Mutations in a minibinder against a DUF111 family protein

The target is a DUF111 family protein from Actinomycetota, possibly a single domain of it.

Target sequence: MVVIDVAPYDEAPMSERTTRTQIEANVDDLDPRIWPRVIEQLLAVGADDAWITPIVMKKGRPAFTLGVLCGDGVIDDVRRVIFTETSSIGLRETIVTKHALPRSFTSVDVEGHPIAIKRANFDGTEVNRSVEWDDVVRVADALGMSANDVLVAALQAGREQQA

Starting minibinder: SRERREEARRLIEELKEQARELKEAMRAAGDDDKARAEVKRQAREAIKAVLEAMDIAGKNPELRKELEQLYVELYNLHF

A model of the two together, with the target as the first chain:
């Protein structure tokens, strides 16, 4: 891995591969309206990510696989959320290596509202720019515009910054 | 207005101090997943406060530039 500053400040740490645990649980009997709260709670206890994947289980039962990515420092809290907030009585864990590109943020202005742009670098070269979606939604609501129109404006403003 | 400009400046100074404290807390957290998550949560709350201060600052270009710098700085802690 190329050693790159992941933050714009003087003390930016070196980029590293990190060891994480990926947790999975198949759940076929949870009210689907509960999943957003479960995901929120998993993120709140420090999981790196949480998601659900639609699946079909034995006998044709529609279900979801809950996925969680987390570090050792929070895994007990993550397991507690899964066992107390879902109907699962079991889970499986896999140790994974997480690779992440160094990232930094800049902002663009859309009609007086800031929108953050995430920039990812590989080997010193910017390889990705993405608009922070929560900012797009916030600005769309504030301006009474469609989210797509705000997104397009933000993308254009971001390209103009690159010139 | 003068009153809004002065209020925005007070908020900017408070947010600068908060950003400095959050940077120090992130550095002190090292690989501590719980500590890092708490700093990120506080950075997100500070971002909301920056947005409120931008509303108070209105179209004042000096104040908005300072707030945009804080916005970016806090986002760099948040991820």
């Amino acid at each position: 891995m190329v050693v790159i500053d992941v933050a714009p400040y003087d003390e930016a740490p070196m980029s590293e591969r990190t060891t994480r645990t990926q947790i999975e649980a198949n759940v076929d009997d949870l009210d689907p309206r509960i999943w957003p709260r479960v995901i929120e709670q998993l993120l709140a206890v420090g999981a790196d990510d949480a998601w659900i994947t639609p699946i079909v289980m034995k006998k044709g039962r529609p279900a979801f696989t809950l996925g969680v990515l987390c570090g050792d420092g929070v895994i007990d809290d993550v397991r507690r959320v899964i066992f107390t907030e879902t109907s699962s009585i079991g889970l499986r864990e896999t140790i994974v290596t997480k690779h992440a590109l160094p990232r930094s943020f800049t902002s663009v202005d859309v009609e007086g509202h800031p929108i953050a742009i995430k920039r990812a670098n590989f080997d010193g070269t910017e390889v990705n720019r993405s608009v922070e979606w929560d900012d797009v939604v916030r600005v769309a609501d504030a301006l009474g515009m469609s989210a797509n129109d705000v997104l397009v404006a933000a993308l254009q403003a971001g390209r103009e910054q690159q010139a | 207005s003068r009153e809004r400009r002065e209020e925005a400046r007070r908020l900017i100074e408070e947010l600068k101090e908060q950003a400095r404290e959050l940077k120090e807390a992130m550095r002190a957290a090292g690989d501590d997943d719980k500590a890092r998550a708490e700093v990120k949560r506080q950075a997100r709350e500070a971002i909301k406060a920056v947005l409120e201060a931008m509303d108070i600052a209105g179209k004042n270009p000096e104040l908005r530039k300072e707030l945009e710098q804080l916005y970016v700085e806090l986002y760099n802690l948040h991820f």

All structures and binding changes here are computed predictions, not experimental observations.

The first variant changes binder Tyr71 to His and Asn76 to Thr, both in helix 3, and is expected to be a weaker binder than the starting design. His71 keeps the tyrosine's hydrogen bond to target Asp135 and adds one to Ser107, but loses the one to Arg138. Asn76 hydrogen bonds to the backbone of target Phe105, whereas the shorter Thr76 only grazes that residue. Either loss could be responsible, and the starting sequence remains the working design.

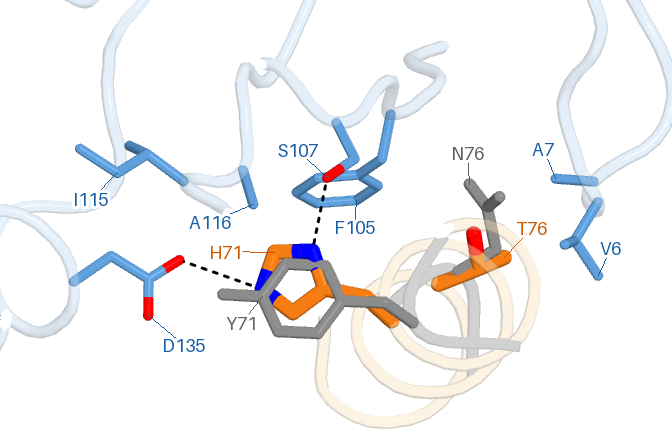
Tyr71 to His and Asn76 to Thr near target Phe105, Ser107 and Asp135, with old side chains in gray, new ones in orange and target residues in blue. The close-ups each come from a single predicted structure, whose polar contacts are dashed; the text counts only contacts that most of the models share.

Leu51 to Trp in helix 2, with Glu68 to Tyr in helix 3, makes predicted binding much weaker. Leu51 normally rests against target Pro114 and Arg138, while Glu68 sits near the similarly charged target Asp109. The variant cannot be placed reliably on the target, so its contacts are unknown. The added aromatic bulk may be too much to accommodate.

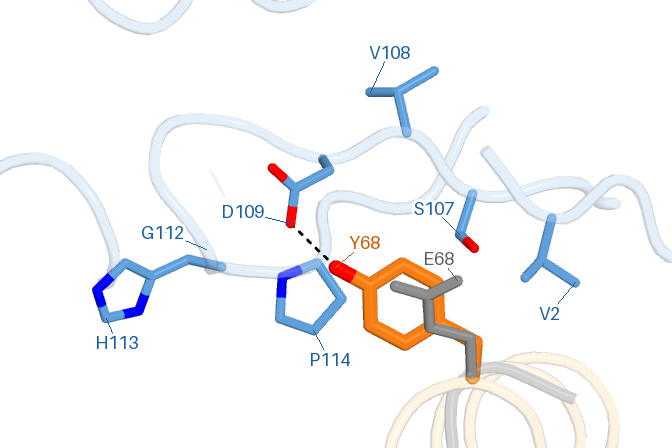
Glu68 to Tyr beside target Ser107, Asp109 and Pro114.

With Leu51 to Tyr alone, predicted binding is weaker. Tyr51 still touches target Arg138 and gains a hydrogen bond to Asp135, but leaves Pro114. Binder Tyr71 also loses its hydrogen bond to Arg138. The new polar contact apparently does not repay the loss of leucine's nonpolar fit against the proline ring.

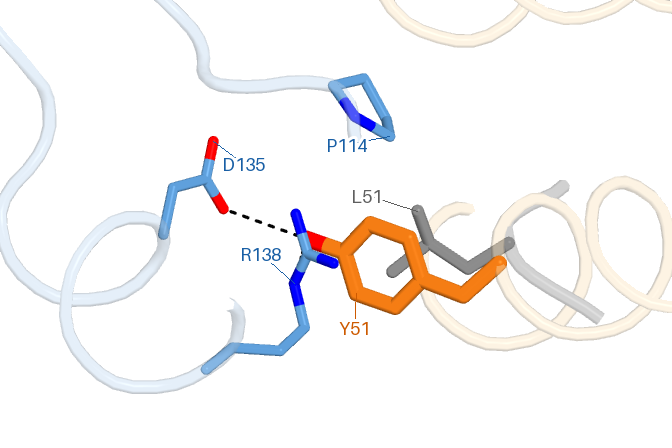
Leu51 to Tyr with target Pro114, Asp135 and Arg138.

Lys34 to Arg and Ala37 to Phe, both in helix 2, leave predicted binding about the same. Arg34 preserves the salt bridge to target Asp77 but drops the contact with Val74. Phe37 lies against target Ala44, Val45 and Gly46, where alanine only brushed Gly46. The extra contact brings no net benefit in this pairing, and neither mutation is kept.

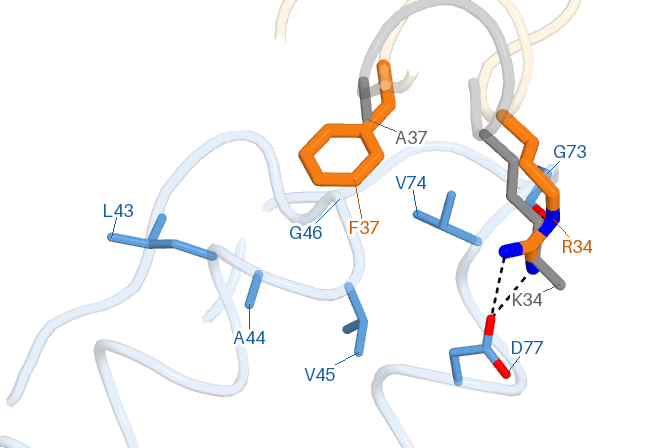
Lys34 to Arg and Ala37 to Phe near target Ala44, Val45, Gly46 and Asp77.

A variant carrying Tyr71 to Phe and Val72 to Tyr is expected to be a much weaker binder. No dependable bound arrangement emerges for it. Phenylalanine lacks the hydroxyl that hydrogen bonds to target Asp135 and Arg138, and tyrosine is far larger than the valine that sits on the target strand at Phe105, Thr106 and Ser107. This variant alone cannot separate the two effects.

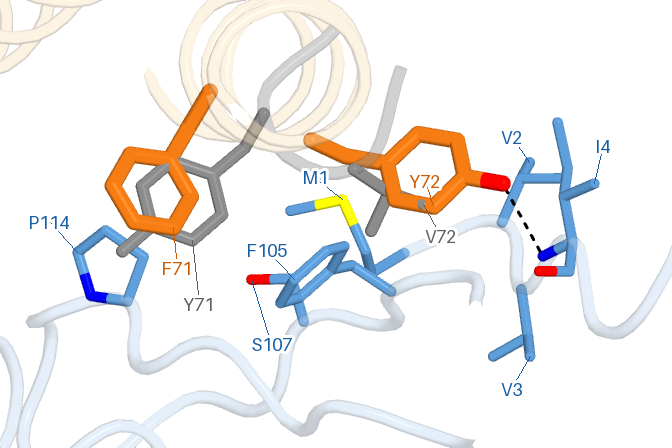
Tyr71 to Phe and Val72 to Tyr near target Phe105, Ser107 and Pro114.

Predicted binding is essentially unchanged by Lys23 to Arg in helix 1 and Phe79 to Asn at the binder's C-terminus. Neither residue at position 23 makes a lasting contact with the target. Asn79 still touches target Phe105, and its backbone gains a hydrogen bond to Arg103. The terminal aromatic ring seems dispensable, but the working design stays as it is.

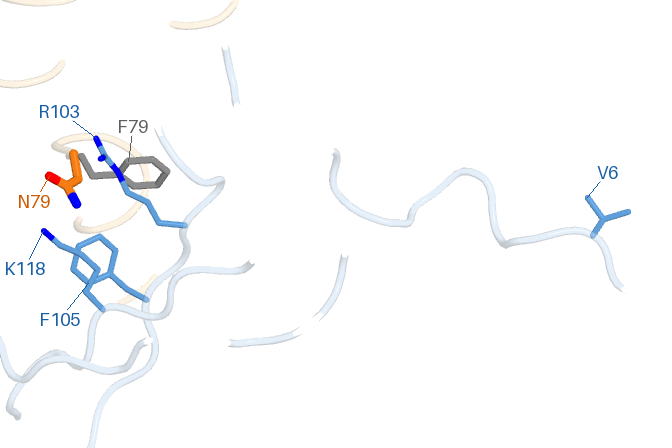
Phe79 to Asn with target Arg103, Phe105 and Lys118.

Asn76 to Ile together with Phe79 to Met gives weaker predicted binding. Both new side chains touch target Phe105, but isoleucine cannot make asparagine's hydrogen bond to that residue's backbone. Nearby, binder Tyr71 loses contact with target Ala116, and binder Tyr75 loses its hydrogen bond to target Asp135. Nonpolar contact with Phe105 appears not to make up for these losses.

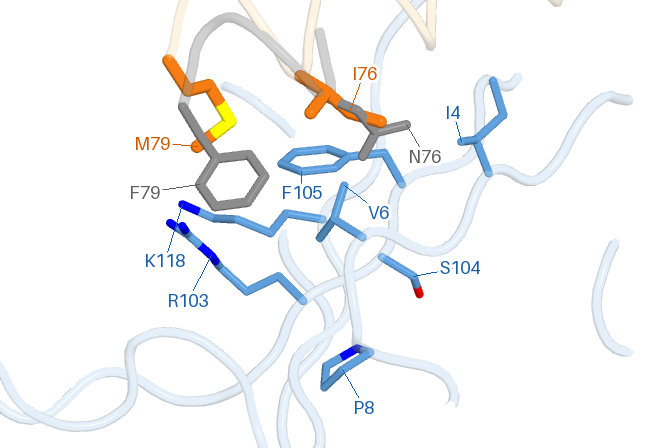
Asn76 to Ile and Phe79 to Met along target Arg103, Ser104 and Phe105.

Changing Arg64 to Lys and Tyr75 to Met, both in helix 3, yields what is expected to be a weaker binder. Arg64 forms a salt bridge with target Asp109 and a hydrogen bond to the Gly112 backbone, a combination that lysine's single amino group may struggle to reproduce. Methionine cannot replace the hydrogen bond from Tyr75 to target Asp135. These explanations are tentative, since the variant's position on the target is uncertain.

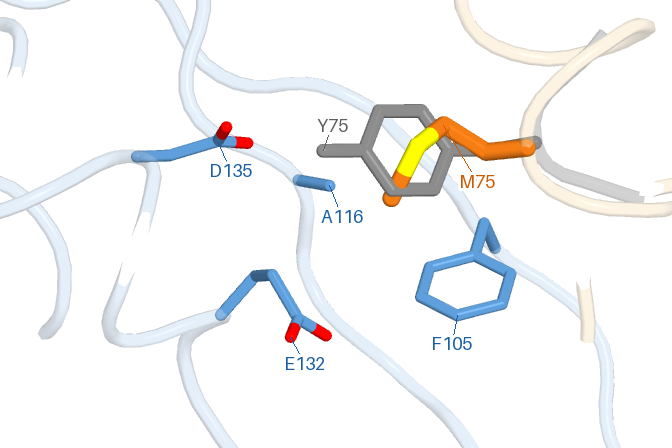
Tyr75 to Met among target Phe105, Ala116, Glu132 and Asp135.

The single mutation Asp33 to Asn, in helix 2, makes predicted binding weaker. Asp33 forms a salt bridge with target Arg20, rests against the loop at Gly71 and Gly73, and hydrogen bonds to the Gly73 backbone. Asn33 only skims these residues, and binder Val72 also loses contact with target Ser107. Since asparagine is nearly the same size as aspartate, the negative charge is probably what matters.

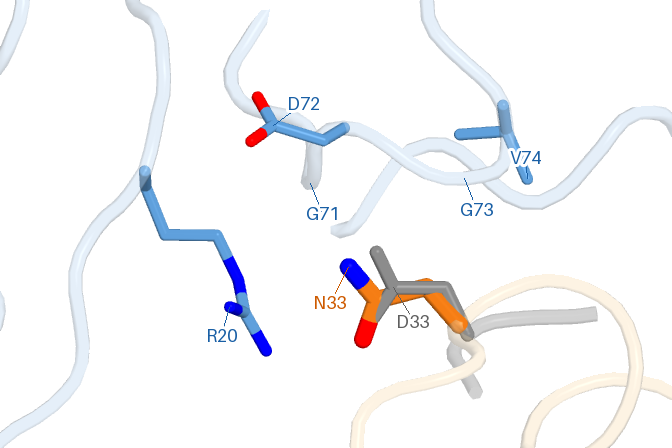
Asp33 to Asn beside target Arg20 and the loop from Gly71 to Val74.

Tyr71 to Phe with Asn76 to Gln is expected to be a stronger binder, and becomes the working design. Phe71 gives up the hydrogen bonds to target Asp135 and Arg138 but extends its contacts from Pro114 and Ala116 to Ser107 and Ile115. The longer Gln76 hydrogen bonds to the backbone of target Arg103 in place of Phe105, and binder Phe79 gains contact with target Glu132. Neither mutation can be credited alone. Phe71 is evidently tolerated, however, which points to Tyr72 as the likelier problem in the earlier pairing.

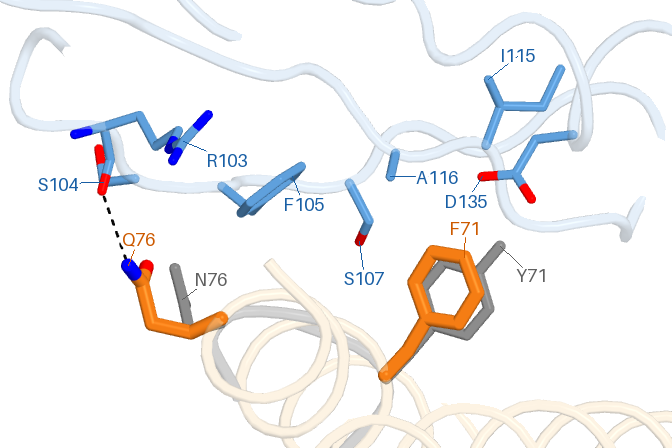
Tyr71 to Phe and Asn76 to Gln with target Arg103, Phe105, Ser107, Ile115 and Ala116.

Against this new working design, Leu51 to Asp with Tyr75 to Leu shows weaker predicted binding. Asp51 gains a salt bridge to target Arg138 and a hydrogen bond to His113. Leu75 stays against target Phe105 and Ala116 but no longer reaches Glu132 or Asp135, and binder Gln76 loses its bond to the target Arg103 backbone. The losses along helix 3 may outweigh the new salt bridge, or a charge beside target Pro114 may itself be costly.

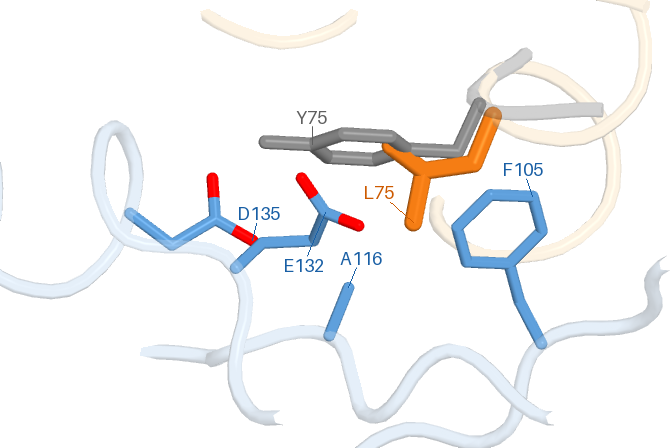
Tyr75 to Leu facing target Phe105, Ala116, Glu132 and Asp135.

Lys16 to Arg, in helix 1, makes no appreciable difference to predicted binding. The charge is conserved and neither side chain has a steady partner on the target. The working design keeps its lysine.

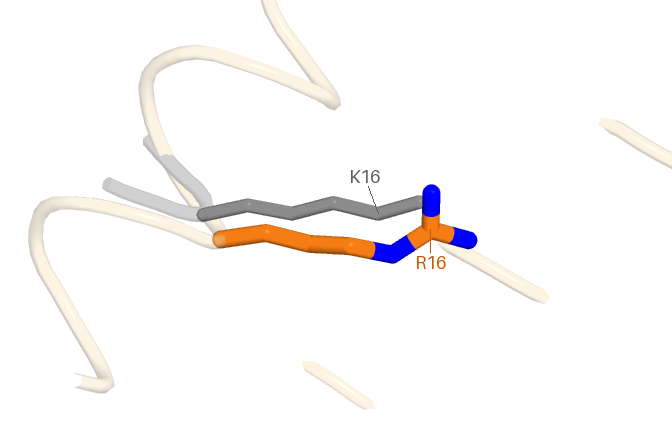
Lys16 to Arg, with no target residue near enough to draw.

When Asp33 to Gly is combined with Lys34 to Glu, predicted binding is far weaker. The variant has no trustworthy placement on the target, but the chemistry suggests a cause. Glycine removes the salt bridge to target Arg20 and may loosen the helix, while glutamate puts a negative charge where lysine paired with target Asp77.

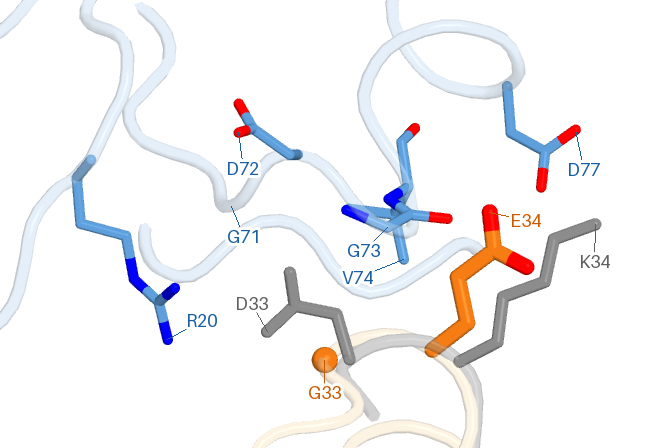
Asp33 to Gly and Lys34 to Glu, laid onto the working design's pose, near target Arg20, Gly73 and Asp77.

The variant with Asp33 to Tyr and Glu68 to Arg is expected to be a weaker binder. Arg68 turns a likely repulsion from target Asp109 into a salt bridge. Tyr33 touches and hydrogen bonds to target Arg20, but loses the salt bridge and the bonds that aspartate makes to the backbone of target Asp72 and Gly73. Given the Asn33 result, the loss at position 33 plausibly masks any gain at 68.

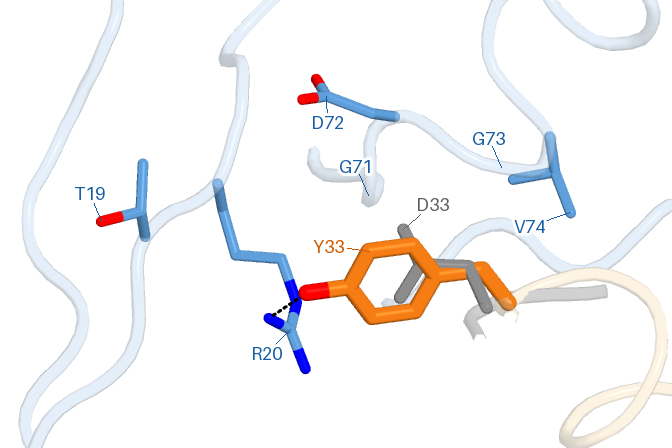
Asp33 to Tyr against target Arg20, Gly71, Asp72 and Gly73.

Phe79 to Ser on its own gives stronger predicted binding and is carried into the working design. Ser79 keeps the contact with target Phe105, gives up the one with Glu132, and hydrogen bonds to Arg103 through its backbone. A small residue may let the chain end settle more easily. Asn79 made the same contacts without a gain in an earlier background, so the contacts do not fully explain the result.

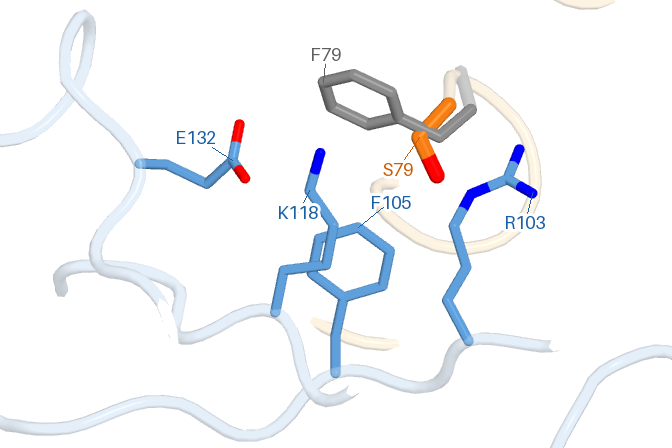
Phe79 to Ser near target Arg103, Phe105, Lys118 and Glu132.

Lys16 to Arg paired with Tyr75 to Lys is expected to be a stronger binder, and both mutations join the working design. Arg16 again has no steady target contact and made no difference alone, so Lys75 is the likely source. Its hydrocarbon stem lies against target Phe105 and Ala116, as the tyrosine did, while its charged tip replaces the hydrogen bond to Asp135 with a salt bridge. Methionine and leucine offer no such tip. Contact with target Glu132 is lost, and binder Gln76 now touches target Phe105.

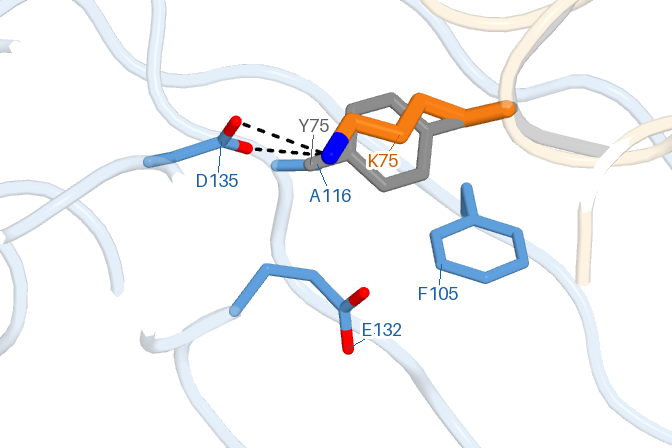
Tyr75 to Lys with target Phe105, Ala116, Glu132 and Asp135.

With Asp33 to Arg and Gln76 to Trp, predicted binding is weaker, and neither mutation is kept. Trp76 retains the hydrogen bonding to target Arg103 and the contact with Phe105, and spreads onto Val6 and Pro8. Arg33, however, sets a positive charge beside target Arg20 and loses the loop contacts. That repulsion is the more likely cause, leaving the value of Trp76 unresolved.

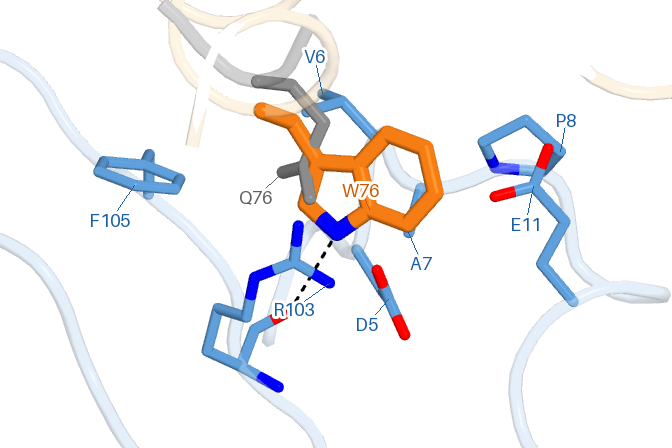
Gln76 to Trp among target Val6, Pro8, Arg103 and Phe105.

The best design overall carries Lys16 to Arg, Tyr71 to Phe, Tyr75 to Lys, Asn76 to Gln and Phe79 to Ser. It is expected to be a much stronger binder than the starting design, and its interface is modelled with confidence.

Final sequence: SRERREEARRLIEELREQARELKEAMRAAGDDDKARAEVKRQAREAIKAVLEAMDIAGKNPELRKELEQLFVELKQLHS

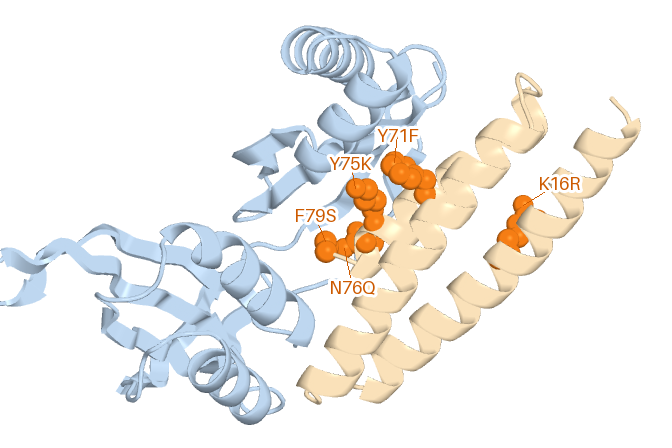
The whole final complex, with the target in pale blue, the binder in pale orange and side chains that differ from the start as orange spheres.

The predictions favor a binder whose helix 3 covers the target strands around Phe105, Ser107, Pro114 and Ala116. The preferred side chains are a phenylalanine at 71, a compact valine at 72, and a lysine at 75 that crosses the nonpolar surface to reach target Asp135. Glutamine at 76 supplies a hydrogen bond to the target Arg103 backbone, and a small serine suits position 79. From helix 2, Leu51 and Met54 provide nonpolar contact with target Pro114.

Around this core, the predictions favor complementary charges: binder Asp33 with target Arg20, a positive residue at binder position 34 with target Asp77, and binder Arg64 with target Asp109. Asp33 has the clearest support, since every variant replacing it is expected to be a weaker binder. Other changes to avoid are large aromatics at 51 or 72, an acidic residue at 34, and side chains at 75 or 76 that cannot make a polar contact, although most of this evidence comes from paired mutations.